Scientist: The site on this HTH-type transcriptional regulator mixes greasy helical side chains with arginines and glutamines. A binder has to cover the former without stranding the latter away from water or a polar partner.

The target is: MAAHSPATTPNSGTSNLPLVRLELIDVGGRFAQSAGLPRSVGEIYGLLYLSAKPLSAPEIGEALSISKGSVSTGTRQLLALGFIRKVWVQSERKDHFEAVLELGDMLSSAYDRIFKVRAQNAERRLDAVQDSLELSRKEMTPEEHALIQERLERLAKIQKRAKQFLPLIERLIR

The starting minibinder, 69 residues long, is: MTLQEEIVLRAFNIALMYAFGLEEEAEEYLDKFIEMAEENATTEEDKEDFEQGLDFVAVFKAMNELENQ

Structure prediction before any mutation:
Amino acid sequence: MAAHSPATTPNSGTSNLPLVRLELIDVGGRFAQSAGLPRSVGEIYGLLYLSAKPLSAPEIGEALSISKGSVSTGTRQLLALGFIRKVWVQSERKDHFEAVLELGDMLSSAYDRIFKVRAQNAERRLDAVQDSLELSRKEMTPEEHALIQERLERLAKIQKRAKQFLPLIERLIR
Amino acid sequence: MTLQEEIVLRAFNIALMYAFGLEEEAEEYLDKFIEMAEENATTEEDKEDFEQGLDFVAVFKAMNELENQ
Repeated sequence: MAAHSPATTPNSGTSNLPLVRLELIDVGGRFAQSAGLPRSVGEIYGLLYLSAKPLSAPEIGEALSISKGSVSTGTRQLLALGFIRKVWVQSERKDHFEAVLELGDMLSSAYDRIFKVRAQNAERRLDAVQDSLELSRKEMTPEEHALIQERLERLAKIQKRAKQFLPLIERLIR
Repeated sequence: MTLQEEIVLRAFNIALMYAFGLEEEAEEYLDKFIEMAEENATTEEDKEDFEQGLDFVAVFKAMNELENQ
């Protein structure tokens, strides 16, 4: 029981190729959903991919008929992934956005900016906790120290296994 | 695509969902990943691959929670 939707007439305002853009926006939205992302994230990317010029957040919202909140959230997520970038527009004070066009660059940027950095930070934090445990030896019983050491060693093993996963990801996305 | 490659891509996708604040979606896909493991981990190598993927998701979910405080 699918809801029937009449064909939407494209806005004649700022859009020049509405049918092609609507199709790519739909494809982008469906792709994002299949990857477990919000549809609006894929729609924003698809809109920007075919845009001849960088677009501001209000222009994105108008073109997609989505809220300012959805645009703000979607652009933030796409920026963090490296799927879009901010662009300076000489006559405008507000941020404008454009798509990064190479899929390999997008995935590599997300890997570098999110996972590689976080893995390095987690390793340093766990090392600092291990050092703190040894400095605190006199403040606990041998039984307490042994229990905490065992638990930290289990965390270290889990972290090491997770870190070993990163090269497998890198091989698949390069 | 091999089973290992599918495990890697699914785990990576779930971790991305957590990184983007899509916690409900991430939990749904994590449940599906666990079901996949229960149904498909028949060799010791497969079991280890699934465990490694689960460890990856758990670690990066925890890191994401710390970054968002």

What is the evidence when one mutant is said to beat another?

Colleague: Every structure and every effect on binding here is computed, with no experiment behind it. Each mutant is built on the best design so far, the incumbent, and judged against it.

Scientist: F60M, in the binder's third helix: keep or toss, binding-wise?

Colleague: Keep; predicted binding improves, and this becomes the incumbent. The starting design has no dependable placement on the target, whereas the mutant settles with M60 against target F115, R118 and A119. A flexible methionine may fit there more easily than a rigid ring.

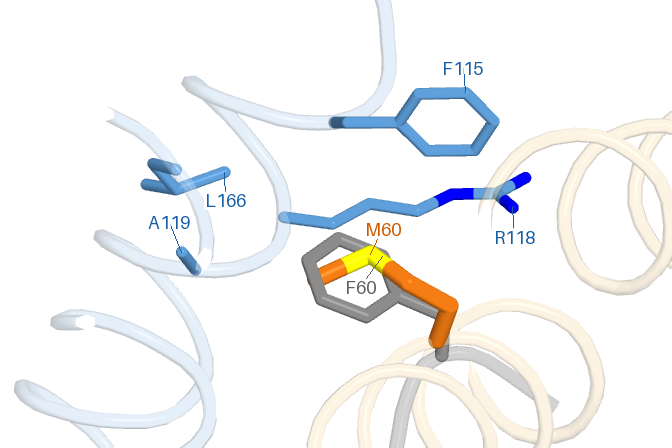
F60M beside target F115, R118, A119 and L166, with the old side chain gray, the new one orange and target residues blue. Only one of the repeated predictions is pictured each time, with dashes for its possible hydrogen bonds; the text goes by what most predictions agree on, which may be fewer bonds.

Scientist: Comment on whether Q52M, in the same helix, favours or disfavours binding.

Colleague: It favours predicted binding and is carried forward. Q52 lies against target R161 and F165 and hydrogen-bonds to Q164. M52 gives up that bond but touches all three, suggesting that nonpolar coverage is worth more here. Binder Q4 and I7 also reach target L168 and F165, and the backbone of binder F20 hydrogen-bonds to target Q77.

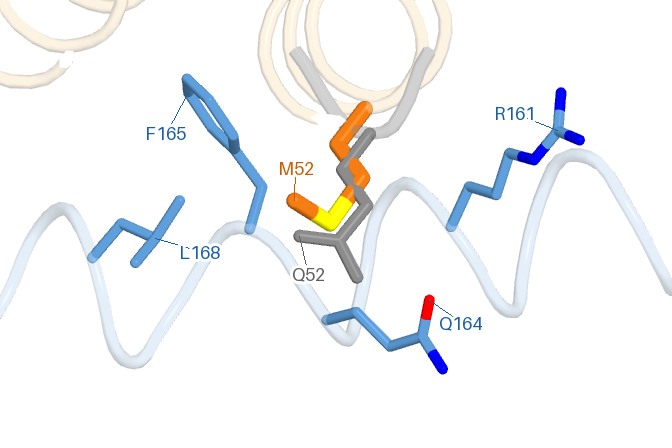
Q52M with target R161, Q164, F165 and L168.

Scientist: Is binding preserved in the F56Y mutant?

Colleague: No, it is predicted to fall, so F56 stays. From helix 3, its ring nestles among target F115, A162, F165, L166 and I169. Tyrosine keeps all but F115, while binder F20 loses target L37 and Q77, despite some new contacts along helix 1. The hydroxyl is probably unwelcome in such oily surroundings.

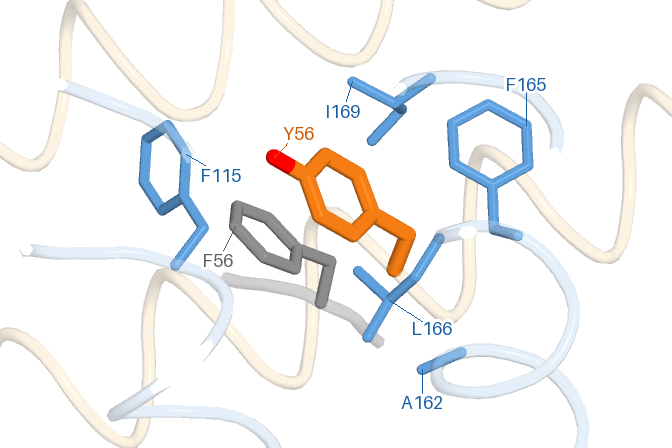
F56Y among target F115, A162, F165, L166 and I169.

Scientist: I'm tempted to drop F56L from the panel. Would that mean missing a better binder?

Colleague: No, drop it; modelled binding declines sharply. The mutant has no reliable docked arrangement, so there are no new contacts to compare. Leucine is greasy too, which suggests that hydrophobicity alone cannot replace the phenyl ring.

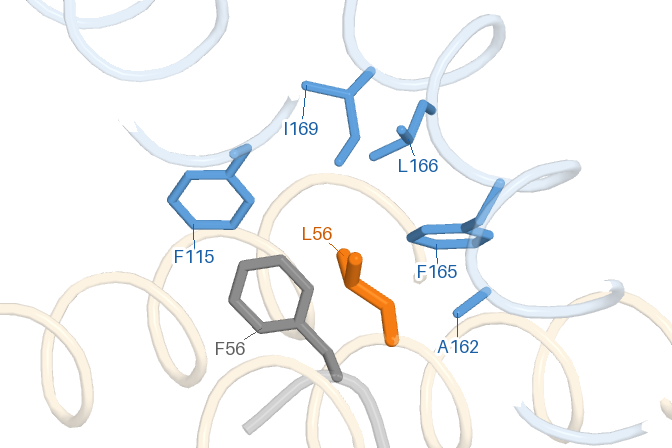
F56L with target F115, A162, F165, L166 and I169.

Scientist: How do A15Y and D55K together alter the way the binder recognises the target?

Colleague: Predicted recognition worsens greatly, and neither is kept. In the incumbent, A15 on helix 1 touches target F115, while D55 on helix 3 rests against target I158 and forms a salt bridge with R161. The mutant cannot be placed with confidence. Tyrosine may crowd a tight spot and lysine may repel the arginine, but their effects cannot be separated.

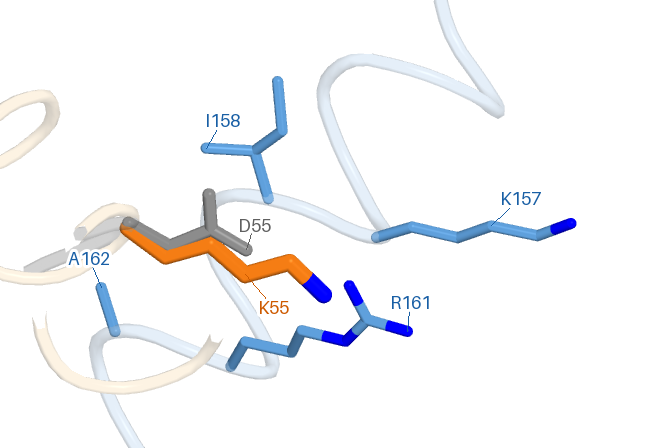
D55K near target K157, I158, R161 and A162, with the mutant laid onto the earlier design's pose.

Scientist: I need a binder at least as good as the incumbent. Does M63V clear that bar?

Colleague: No, it is predicted to fall far short. M63 stretches from helix 3 across target R118, N121, A122 and R125; valine reaches only R118. The binder shifts, its Q4 gaining a hydrogen bond to target R171 while its F20 leaves target L37 and Q77. A short, branched side chain apparently cannot span this patch.

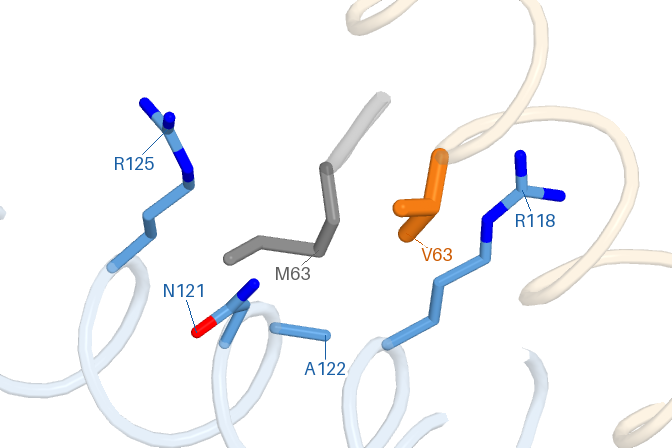
M63V with target R118, N121, A122 and R125.

Scientist: F56S: keep or toss?

Colleague: Toss; computed binding worsens. Serine retains target A162 and F165 but loses F115, L166 and I169, and binder Q4, I7 and L16 shed contacts too. That suggests an underfilled pocket, although the contacts don't explain why serine fares less badly than leucine.

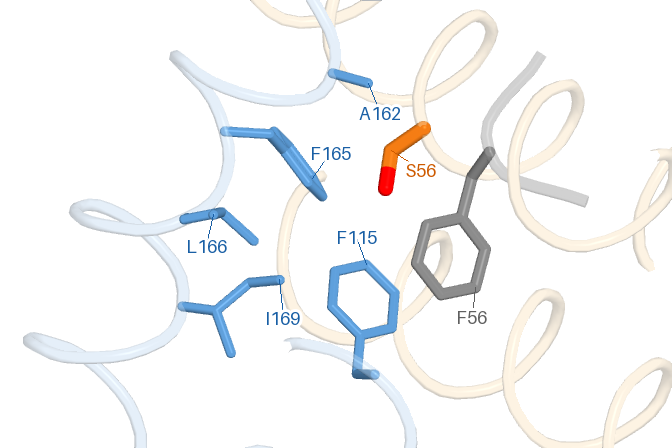
F56S among target F115, A162, F165, L166 and I169.

Scientist: Does G53A favour or disfavour binding?

Colleague: Neither, in the prediction, so the incumbent stands. G53, in helix 3, only grazes target F165, and alanine's methyl makes fuller contact. Meanwhile binder F20 loses target Q77 and binder L22 loses target P38, which may cancel the gain.

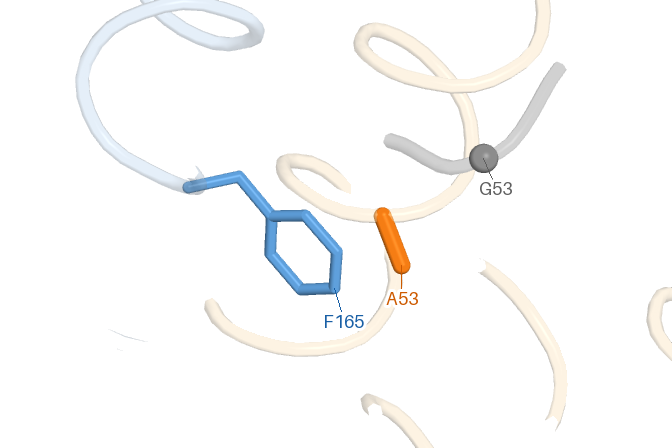
G53A beside target F165.

Scientist: Does the F56K mutant preserve binding?

Colleague: No, expected binding is greatly reduced, with no trustworthy bound structure. Lysine would put a charge into the nonpolar pocket that F56 fills, presumably at a steep cost in lost hydration. Phenylalanine stays, having outperformed tyrosine, leucine, serine and lysine.

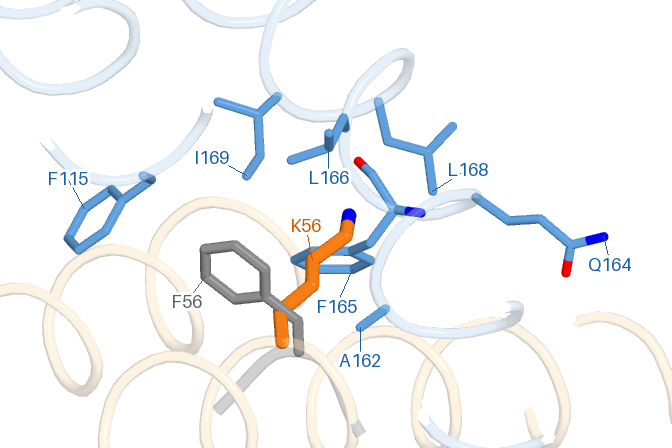
F56K near target F115, A162, F165, L166 and I169, with the mutant laid onto the earlier design's pose.

Scientist: Would dropping A19V mean missing a better binder?

Colleague: No, it is predicted to bind about the same, and A19 stays. On helix 1, alanine just brushes target I114 and R118, while valine sits against I114 and F115. Binder F12 gains target L107, but binder F20 loses target L37 and Q77. Contact seems to be redistributed with no net benefit.

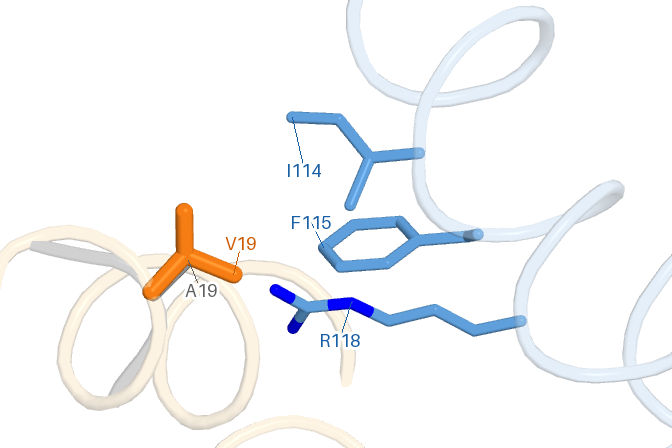
A19V with target I114, F115 and R118, the old binder laid onto the new pose.

Scientist: What does M52G combined with G53A do to recognition?

Colleague: Modelled recognition worsens, so both are left behind. M52 covers target R161, Q164 and F165, whereas glycine merely skims R161, A162 and F165. A53 does meet target F165, but the binder shifts, and its Q4 trades target L168 for a hydrogen bond to R171. Since G53A alone is neutral, losing methionine is the likelier cause.

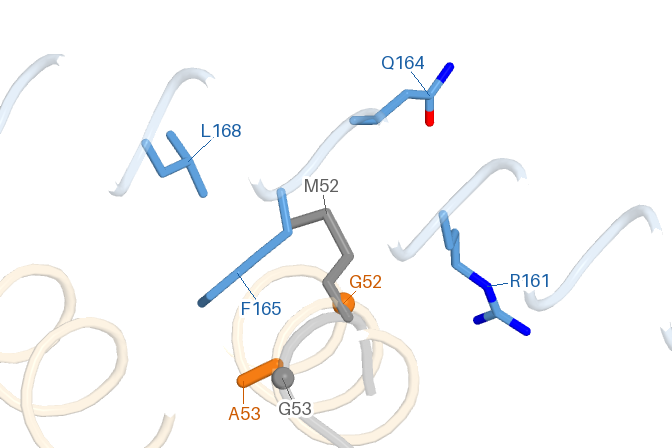
M52G and G53A with target R161, Q164, F165 and L168.

Scientist: Does F20K at least match the incumbent?

Colleague: Yes, it is predicted to surpass it by a wide margin, and it takes over. F20, on helix 1, contacts target L37, Q77 and L81, with a backbone hydrogen bond to Q77. K20 lies against target A80 and L81 instead. Binder L22 loses target P38, but binder M1 gains target F31, and binder L9 gains target F31 and A35. No salt bridge to the lysine appears, so the benefit may come from better seating of the helix as a whole.

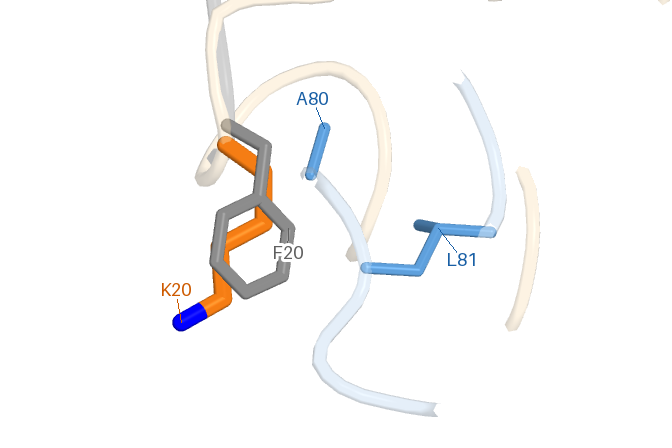
F20K with target A80 and L81, the old binder laid onto the new pose.

Scientist: I7V with F12H, both in helix 1: keep or toss?

Colleague: Toss; predicted binding is much worse. Shortening I7 leaves only a glancing contact with target F165, and binder L22 swaps target L81 for Q77. H12 keeps F12's target neighbours, L107, F115 and I169, but a more polar ring probably suits them less well. Either change, or both, could be responsible.

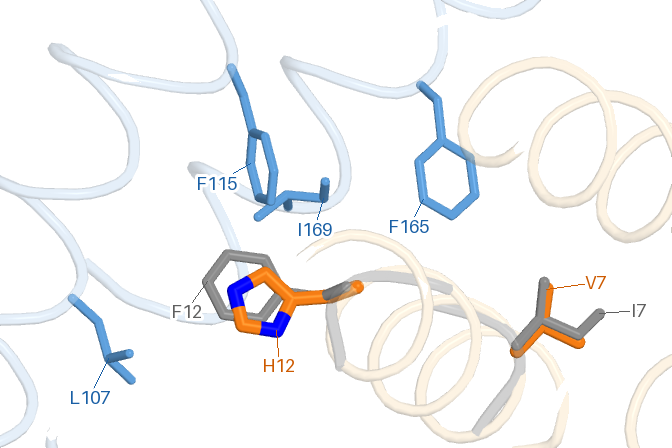
F12H and I7V with target L107, F115, F165 and I169.

Scientist: Comment on whether E5Y favours or disfavours binding.

Colleague: It does neither in the model, so E5 remains. Both side chains touch target L172 from early in helix 1, and the ring finds no additional partner. Binder M1 and M17 lose target F31 and L81, respectively, at no evident net cost.

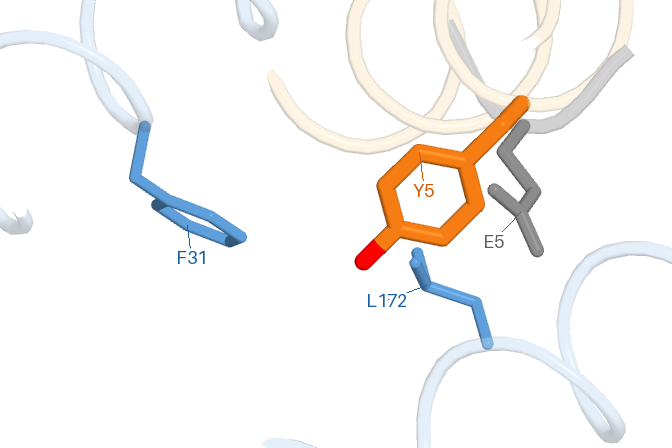
E5Y beside target F31 and L172.

Scientist: Is binding preserved with V59I?

Colleague: Yes, predicted binding is essentially preserved, and the incumbent stays. V59 touches target A162 from helix 3, and isoleucine adds I158 and Q159. There appears to be room for the extra carbon, but little reward for it.

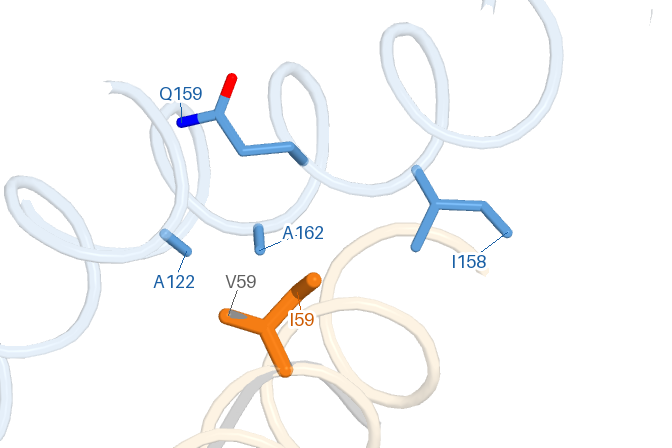
V59I with target A122, I158, Q159 and A162.

Scientist: If I drop the mutant pairing N13Y with E25K, am I missing a better binder?

Colleague: No, drop it; computed binding declines steeply. N13 on helix 1 touches target L37, and E25 on helix 2 forms a salt bridge with target R76. Neither replacement holds a consistent contact, and binder M17 and L22 both lose target L81. Charge reversal beside an arginine is a plausible culprit, though so is the bulk of tyrosine.

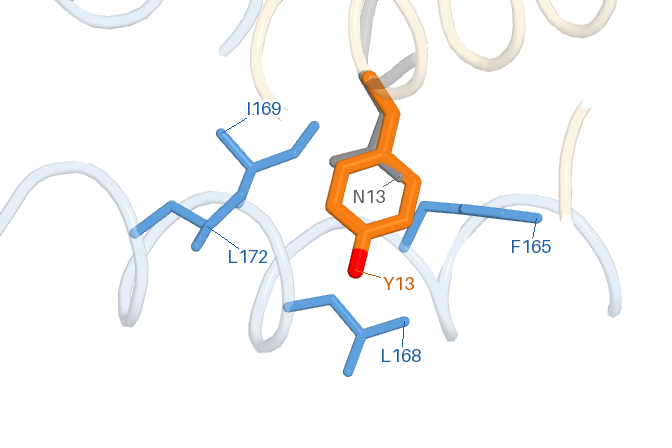
N13Y with target F165, L168, I169 and L172, the old binder laid onto the new pose.

Scientist: How do M17L and E25D together alter recognition?

Colleague: Predicted recognition improves, and both are kept. L17, on helix 1, touches target L81 as methionine does. D25 retains the salt bridge to target R76 and now also lies against Q77 and hydrogen-bonds to it. Binder N13 gains a hydrogen bond to the backbone of target A35, and binder L22 moves from target L81 to R76 and Q77, while binder Y29 and E67 lose packing against target G36 and R118. The shorter acid may draw this polar edge closer, but neither change can be credited alone.

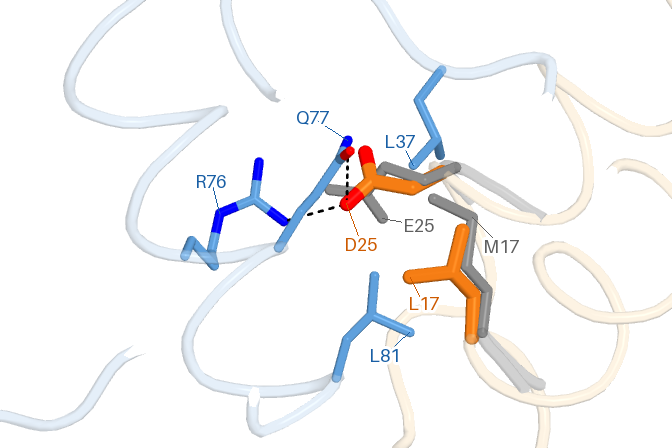
E25D and M17L with target L37, R76, Q77 and L81.

Scientist: Which design comes out best overall?

Colleague: The one carrying M17L, F20K, E25D, Q52M and F60M. It has a confidently modelled interface and is predicted to bind far better than the start.

Its sequence is: MTLQEEIVLRAFNIALLYAKGLEEDAEEYLDKFIEMAEENATTEEDKEDFEMGLDFVAVMKAMNELENQ

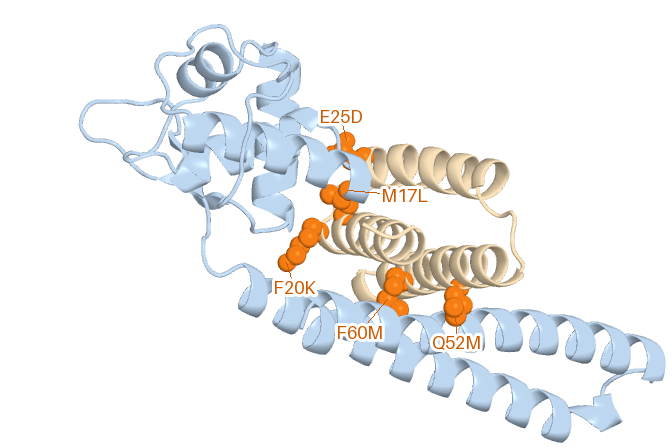
The whole final complex, with the target pale blue, the binder pale orange and side chains that differ from the start as orange spheres.

Scientist: So what does this target want from a binder?

Colleague: The predictions favour a nonpolar core supplied by helices 1 and 3. Binder F56 sits among target F115, A162, F165, L166 and I169, supported by binder I7, V8, F12 and A15. Long, flexible methionines suit binder positions 52, 60 and 63, where they can lie along the target's arginines and their neighbours.

Around that core, the favoured design sets acids against arginines: binder D25 with target R76, binder E51 and D55 with target R161, and binder E67 with target R118. At binder position 20, lysine is much preferred to phenylalanine.

The predictions argue against replacing F56 or shortening M52 or M63. With less certainty, because the changes come in pairs, they also warn against positive charge at 25 or 55, bulky rings at 13 or 15, a shorter residue at 7 and a polar ring at 12. Extra bulk at binder positions 5, 19, 53 or 59 is tolerated but brings no expected gain.